# Designing a minibinder against a bacterial inositol-phosphate phosphatase

The target is a bacterial inositol-phosphate phosphatase: MEESLLCTGFTHENEWMVEENLRHFQNFIRKARAVRRDGSAALDLCYVACRRYDGFWELGLHPWDTAAGYLILKEAGGRVTDFSGNEFKIQFEEILASNGIIHEEMMQVLLSSREIHA

The starting binder is: HHFFSFSGSSDSLRFFNIAARQAAFALSILLRDGVITKDDLKDRFIRLVNRLAEEGFGDPGSVDPDEGYREFRDYLDSNEDPDDFLDLFRRR

A model of the two together, with the target as the first chain:
């Protein structure tokens, strides 16, 4: 993951999602070569599909934000899950996408900084 | 411009129009980067639009995929300002 280019974004509808993703962002910046924020999940997912990015994660996206990019990445052979590794469904609030190589490493980072609700 | 409008009357139609614009944007990126060709573009667009309808984004009879593709192609051929188009998709 040290040489990986990752991307994410922030949805401002829920402050707890922003706070959680800031923790993820802090952990990924220390481990990856770079983390980008392009402002478009569709752009980010396409760049993972064509291997310009290695991975993408985000919280709180709506189905219309991810549906096209998700379908394109799956067709390109990419891996798309929630943060726990379950196969992604467009109603999920968590999305983790990669070309498969770093998917498990990204999951470990996300689970380590995930907010635990008691 | 109708296909890329937010003027739908129902939430499912509005969500479909937003998702379809994201699909057009995604395909334009893949085309620009050489991942797909213009020969692939129509079939991929229609397939994405049909898949979006299967996922519950709007009524099957409310969207004409061939008309949507023609509007998408007209947009690509017009050389419109890419900043205007990108702003439609930079929603977070």
């Amino acid at each position: 993951m040290e040489e990986s280019l990752l991307c994410t974004g922030f949805t401002h509808e829920n402050e707890w999602m922003v706070e959680e993703n800031l923790r993820h962002f802090q952990n990924f910046i220390r481990k990856a070569r770079a983390v980008r924020r392009d402002g478009s999940a569709a752009l980010d997912l396409c760049y993972v599909a064509c291997r310009r990015y290695d991975g993408f994660w985000e919280l709180g996206l709506h189905p219309w934000d991810t549906a096209a990019g998700y379908l394109i990445l799956k067709e390109a052979g990419g891996r798309v899950t929630d943060f726990s590794g379950n196969e992604f469904k467009i109603q999920f609030e968590e999305i983790l996408a990669s070309n498969g190589i770093i998917h498990e490493e990204m999951m470990q980072v996300l689970l380590s900084s995930r907010e635990i609700h008691a | 411009h109708h296909f890329f409008s937010f003027s739908g009357s129902s939430d499912s139609l509005r969500f479909f129009n937003i998702a379809a614009r994201q699909a057009a944007f995604a395909l334009s990126i893949l085309l620009r980067d050489g991942v797909i060709t213009k020969d692939d573009l129509k079939d991929r667009f229609i397939r994405l639009v049909n898949r979006l309808a299967e996922e519950g984004f709007g009524d099957p009879g409310s969207v004409d995929p061939d008309e949507g593709y023609r509007e998408f192609r007209d947009y690509l051929d017009s050389n419109e300002d890419p900043d205007d188009f990108l702003d439609l998709f930079r929603r977070r």

All structures and binding effects described here come from computation, not from measurement.

## Around the target's W64

The binder's F15, in helix 1, rests against the target's W64. What does F15H do?

Predicted affinity rises sharply, and this variant becomes the best design so far. H15 still lies against W64. A smaller, more polar ring may suit this spot, though the contacts do not explain the size of the gain.

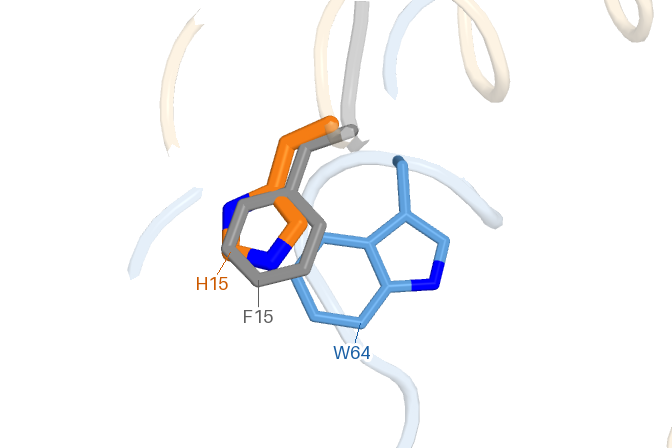
F15H beside the target's W64, with the old side chain in gray, the new one in orange and target residues in blue. In every panel, a dashed line is a polar contact in that particular model; a bond that most other predictions lack is treated as absent in the text.

The binder's loop residue F57 touches the target's P63, W64, A67 and I90, while its R91 meets S40 and L61 and forms a salt bridge with E58. How does F57R/R91N fare?

The modelled interaction gets much weaker, and the variant is dropped. No reliable bound arrangement emerges. Putting a charge into the nonpolar patch around F57 is a plausible cause, but the change at 91 could contribute.

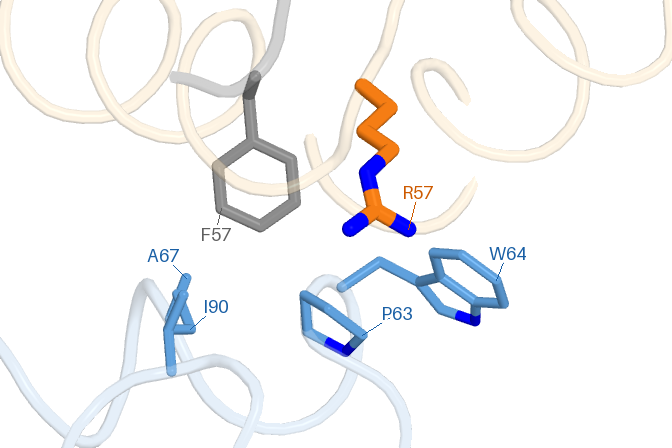
F57R with the target's P63, W64, A67 and I90.

Q22 of the binder only grazes the target's A42, W64, D65 and A68. What happens when Q22N shortens it?

Predicted affinity falls, so glutamine stays. N22 touches A42 and forms a hydrogen bond to the backbone of W64. These added contacts leave the loss unexplained, and show that a new hydrogen bond need not mean a better design.

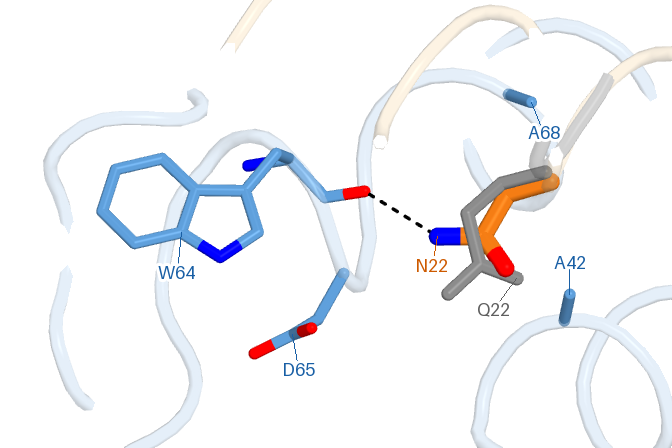
Q22N among the target's A42, W64, D65 and A68.

## Binder helix 1 and the surface it faces

The binder's D33 forms a salt bridge with the target's R52, and its K38, in helix 2, has no lasting contact with the target. What follows from D33E/K38M?

The pair is predicted to strengthen binding, and both substitutions are carried forward. E33 keeps the salt bridge and also lies against R52, while M38 stays clear of the target. Glutamate's extra reach may help, although neither change is tested alone.

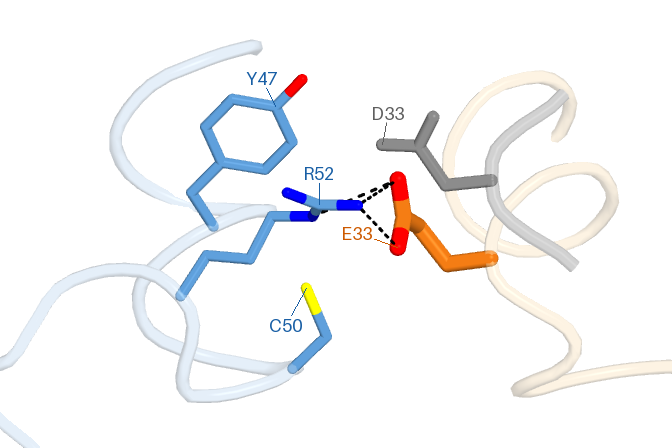
D33E near the target's Y47, C50 and R52.

I29 of the binder sits against the target's L43, C46 and Y47, whereas the binder's S62 and D66 make no regular contact. What is the effect of I29V/S62D/D66E?

The modelled interaction gets stronger, making this the best design so far. V29 keeps the same partners, D62 and E66 remain off the interface, and the binder's E33 now reaches Y47. The smaller valine may let the helix settle closer, but the gain belongs to the set as a whole.

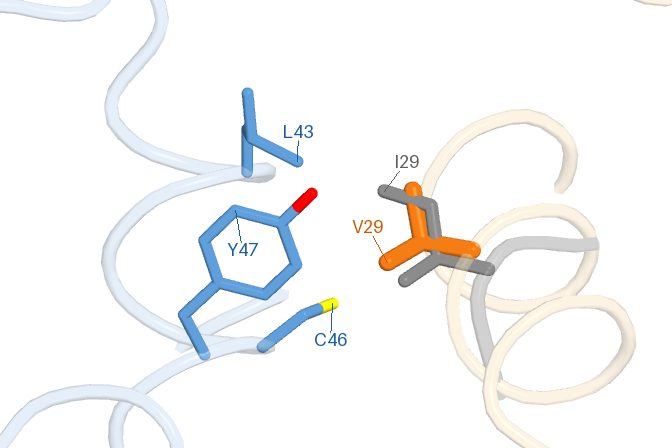
I29V against the target's L43, C46 and Y47.

The binder's A19 nestles against the target's W64, and its L86, in helix 4, has no persistent partner on the target. Where does A19T/L86I lead?

Predicted affinity drops steeply, and neither substitution is kept. I86 reaches the target's L43 and the binder's Q22 engages W64, but both T19 and H15 lose that tryptophan. Branched threonine may fit poorly where alanine sat, though I86 could share the blame.

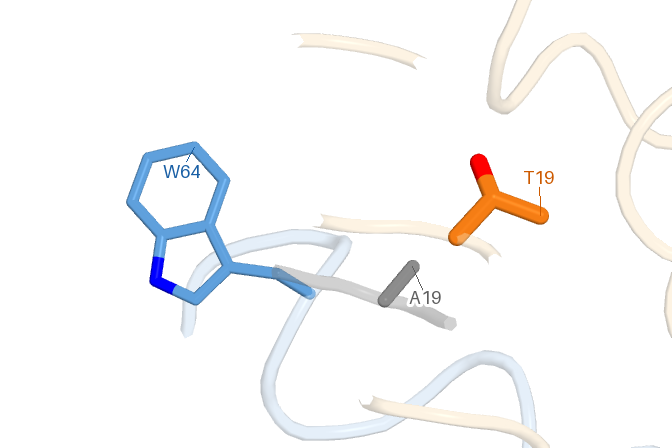
A19T beside the target's W64.

The binder's A26 brushes the target's C46 and I72, its F89 brushes G39 and S40, and its G68 makes no sustained contact. How does A26G/G68A/F89L compare with the best design so far?

It is predicted to weaken binding and is set aside. The substituted positions touch the target much as before. Elsewhere some contacts form, but the binder's A19 loses W64, F25 loses A42 and V29 loses L43. Glycine may loosen helix 1, although no variant isolates it.

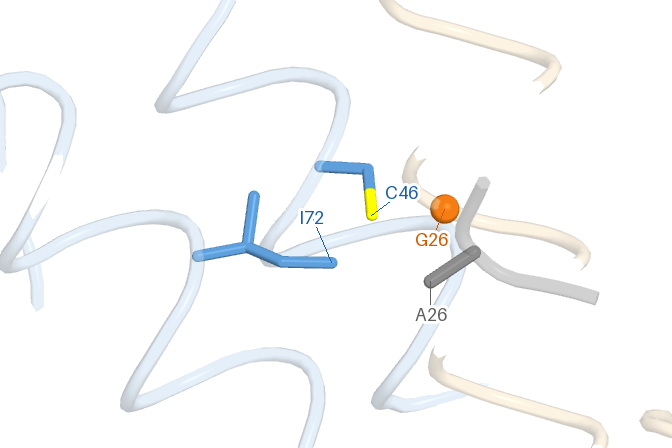
A26G near the target's C46 and I72.

F25 of the binder covers the target's A42 and L43, and its R90 forms a hydrogen bond to the backbone of the target's D38. What comes of F25M/R90L?

The modelled interaction weakens, so both original residues stay. M25 has no consistent contact, and L90 rests on the target's S40 without the hydrogen bond. Either loss could account for the result.

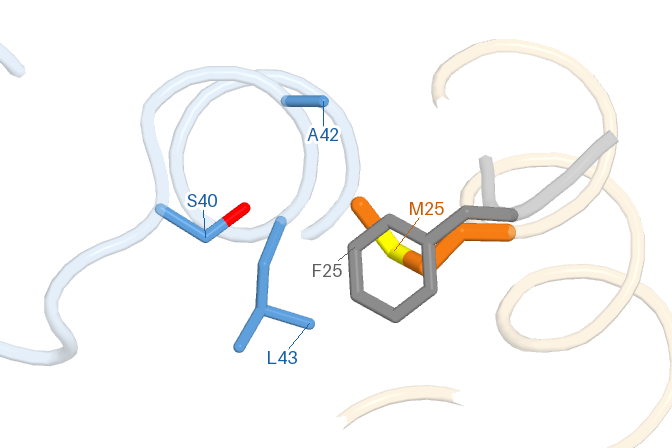
F25M with the target's S40, A42 and L43.

The binder's Q22 skims the target's A42, W64, D65 and A68, its A23 skims A68, and its V29 contacts L43, C46 and Y47. What does Q22R/A23L/V29P do?

Predicted affinity falls a long way, and the variant is discarded. The binder cannot be placed on the target with any certainty. Proline may disrupt helix 1, and two larger side chains may crowd the interface, but their effects cannot be separated.

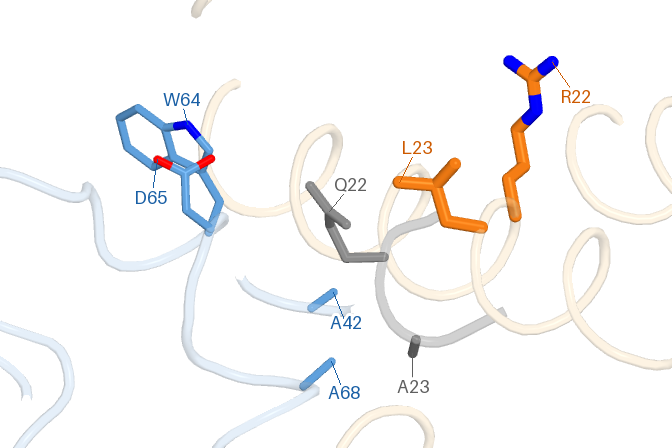
Q22R and A23L with the target's A42, W64, D65 and A68, the variant laid onto the earlier design's pose.

## The two interface helices

In binder helix 2, L48 lies on the target's L71 and I72, and E55 on L71. The binder's R90 bonds to the backbone of the target's D38. How does L48R/E55Y/R90T turn out?

Binding is predicted to weaken greatly, and none of these is kept. R48 gains a salt bridge with E75 but leaves L71, Y55 spreads over A67, L71 and I90, and T90 merely grazes S40. Helix 1 also loses contacts with C46 and Y47. The new interactions seem not to repay the lost packing and hydrogen bond.

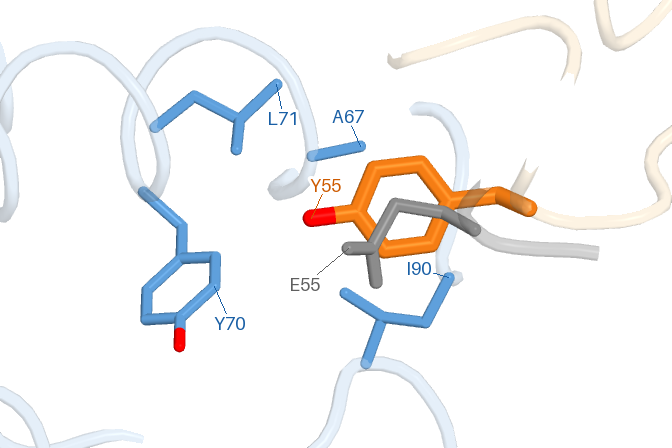
E55Y with the target's A67, Y70, L71 and I90.

What about F25M alone, replacing the binder's ring over the target's A42 and L43?

Predicted affinity falls, and phenylalanine stays. This time M25 touches both residues, although the binder's L30 loses the target's C46. Since both methionine variants fare worse, a rigid, broad ring probably suits this patch better than a flexible chain.

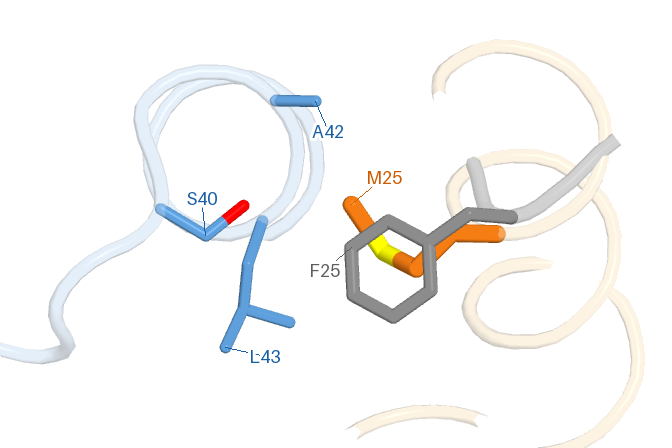
F25M alone, with the target's S40, A42 and L43.

The binder's F16, in helix 1, makes no lasting contact with the target. What is the result of F16R?

The modelled interaction becomes far weaker, so F16 is retained. R16 does not engage the target either. Helix 2 picks up contacts, but the binder's H15 and A19 lose W64 and its L30 loses C46. F16 may support the binder's own fold, holding helix 1 in position.

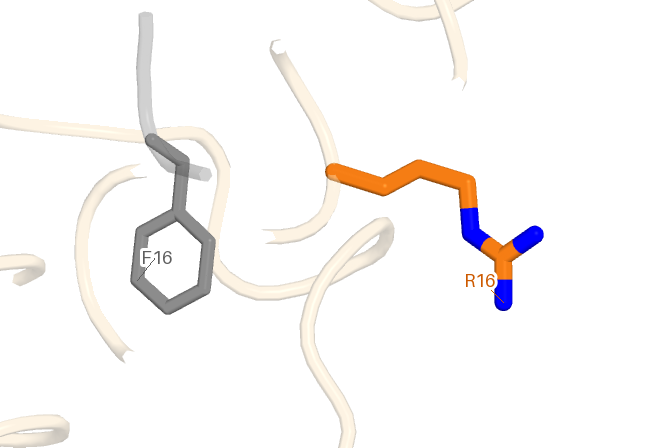
F16R, with the old binder laid onto the new pose and no target residue close enough to draw.

In binder helix 2, R47 forms a salt bridge with the target's E75, R51 touches L71 near the like-charged K74, and L52 contacts A67 and L71. How does R47Y/R51P/L52I fare?

Predicted affinity declines sharply, and the set is dropped. Y47 touches E75 without a salt bridge, P51 stays on L71, and I52 trades L71 for A68. The binder shifts, and its F57 loses A67. A proline distorting the helix is one likely contributor among these changes.

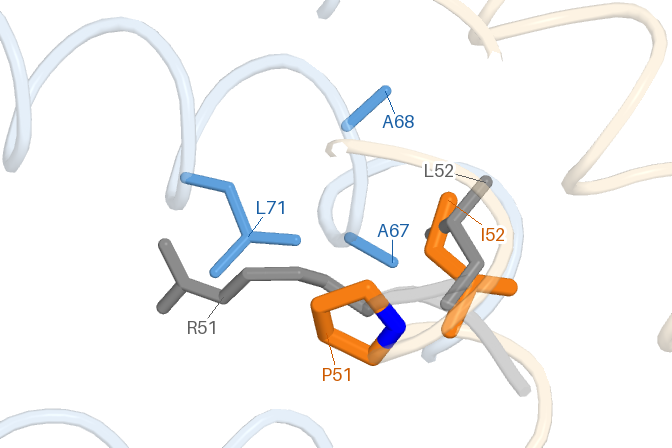
L52I and R51P with the target's A67, A68 and L71.

What happens if L52E alone replaces the binder's leucine against the target's A67 and L71?

It is predicted to weaken binding severely, so leucine stays. E52 keeps A67 and forms a hydrogen bond to the backbone of A68, but loses L71, and the binder's R44 no longer pairs with E75. Burying a carboxylate on this nonpolar surface probably costs more than the bond returns.

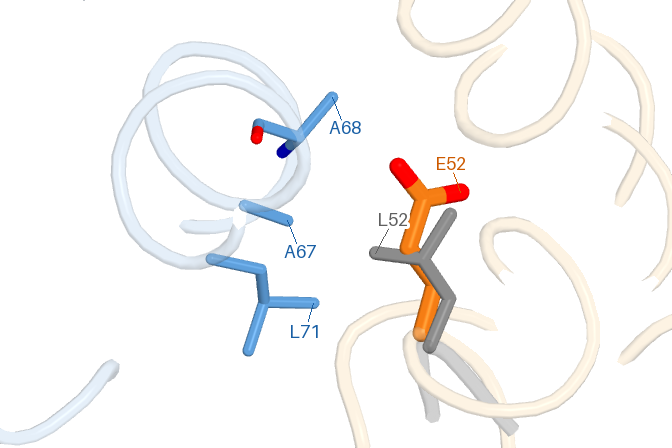
L52E with the target's A67, A68 and L71.

## The W64 patch and its surroundings

The binder's Q22 lightly touches the target's A42, W64, D65 and A68, while its P82 and R91 have no stable target contact in the best design so far. What does Q22N/P82I/R91S do?

Predicted affinity is about the same, and the variant is not adopted. N22 again bonds to the backbone of W64, I82 stays clear, and S91 brushes G39. The binder's R51 takes over R44's salt bridge with E75. The earlier cost of Q22N may be offset here or may depend on its surroundings.

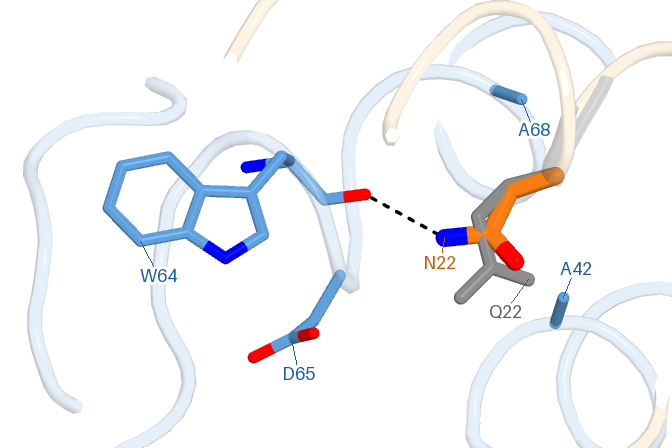
Q22N in this combination, with the target's A42, W64, D65 and A68.

The binder's P82 sits in helix 4, without a regular partner on the target. What does P82I do by itself?

The modelled interaction is essentially unchanged, and proline stays. I82 makes no contact either, and a hydrogen bond between the binder's R32 and the target's Y47 brings no evident benefit. The position appears tolerant of this swap.

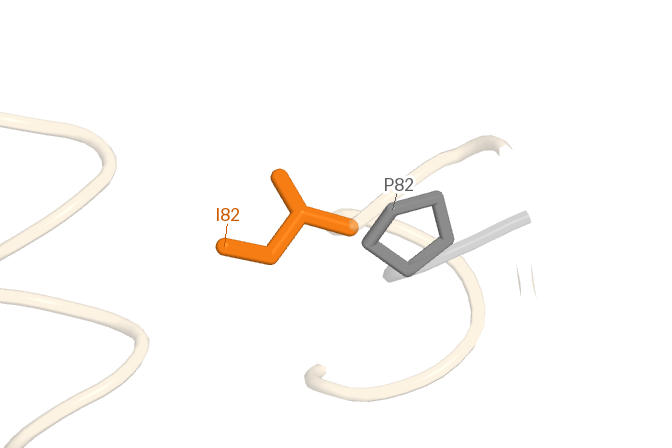
P82I, with no target residue close enough to draw.

A19G removes the binder's methyl group that lies against the target's W64. What follows?

Predicted affinity plunges, so alanine is kept. G19 loses W64, and the binder's L30 and R44 lose C46 and E75, respectively. With the threonine variant also losing W64, alanine seems the best fit tried, offering a small nonpolar contact and good helix stability.

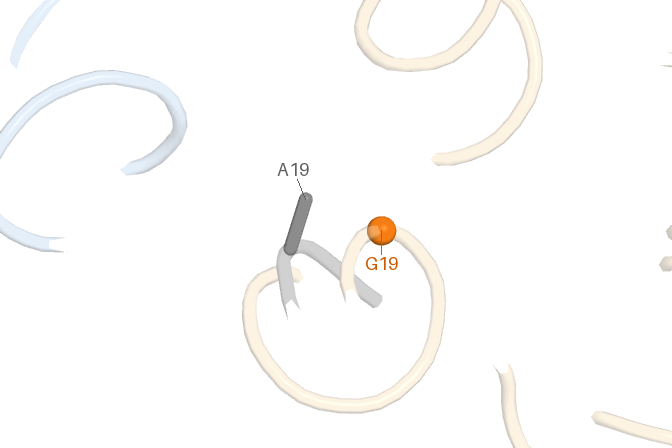
A19G, with the old binder laid onto the new pose and no target residue close enough to draw.

The binder's H15 rests on the target's W64. How does H15R compare?

The modelled interaction gets weaker, and histidine remains. R15 still touches W64, while the binder's L52 loses L71. All three residues tried at 15 reach the tryptophan, so the preference may be for a compact polar ring, though the contacts cannot establish this.

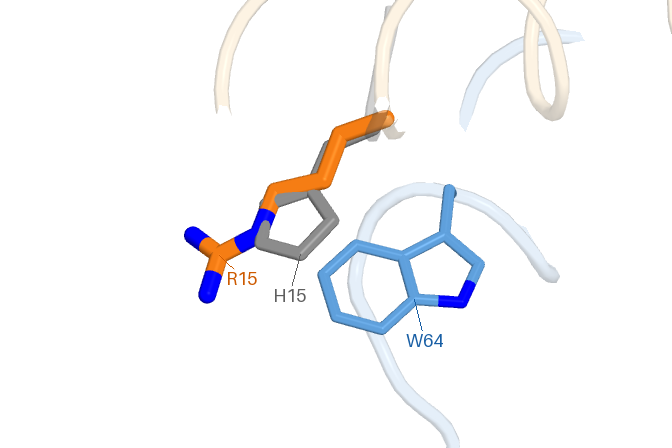
H15R beside the target's W64.

The binder's L48 contacts the target's L71 and I72, its E55 contacts L71, and its R91 has no dependable partner. What is the effect of L48Y/E55V/R91E?

Predicted affinity falls, and the variant is set aside. Y48 keeps I72 and forms a hydrogen bond to E75, V55 touches I90, and E91 stays clear. Both 48 and 55 let go of L71, which may explain the decline, though no single substitution can be blamed.

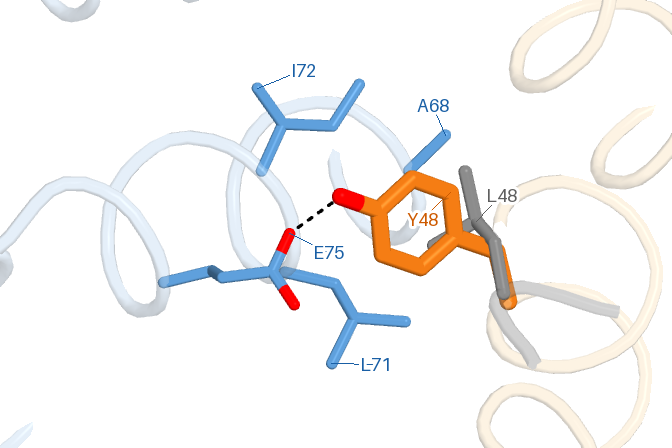
L48Y with the target's A68, L71, I72 and E75.

## What the target wants from a binder

The best design overall carries F15H/I29V/D33E/K38M/S62D/D66E. Its predicted affinity is far above that of the starting binder, and its interface is modelled with confidence.

Its sequence is: HHFFSFSGSSDSLRHFNIAARQAAFALSVLLREGVITMDDLKDRFIRLVNRLAEEGFGDPGDVDPEEGYREFRDYLDSNEDPDDFLDLFRRR

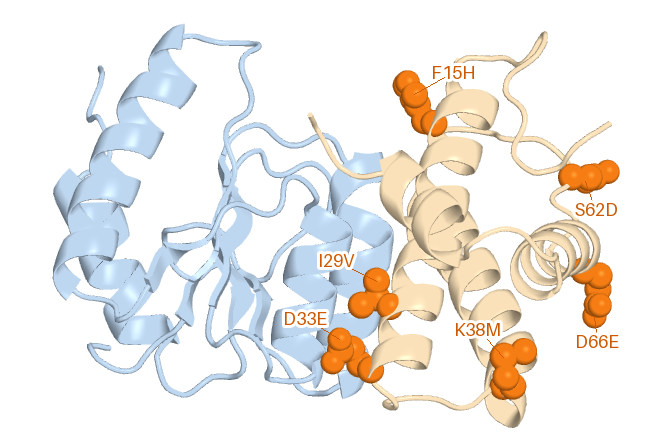
The final complex, with the target in pale blue, the binder in pale orange and side chains that differ from the start as orange spheres.

The predictions favor a binder that surrounds the target's W64 with histidine at 15, isoleucine at 18, alanine at 19 and phenylalanine at 57. Further along helix 1, they favor an aromatic ring at 25 over A42 and L43, with aliphatic residues at 29 and 30 against L43, C46, Y47 and I72. On helix 2, leucines at 48 and 52 cover A67, L71 and I72, and variants that give up contact with L71 fare worse.

Charge appears to belong at the edges, where the binder's E33 pairs with the target's R52, its R44 and R47 pair with E75, and its R90 bonds to the backbone of D38. Support for these residues, and for V29, comes from combined substitutions or modelled contacts alone.

The predictions argue against charges on the nonpolar patches and against replacing the binder's F16 with arginine, even though it makes no direct contact. Variants that put glycine or proline in the interface helices also fare worse, as do those that trade close nonpolar packing for a new hydrogen bond or salt bridge.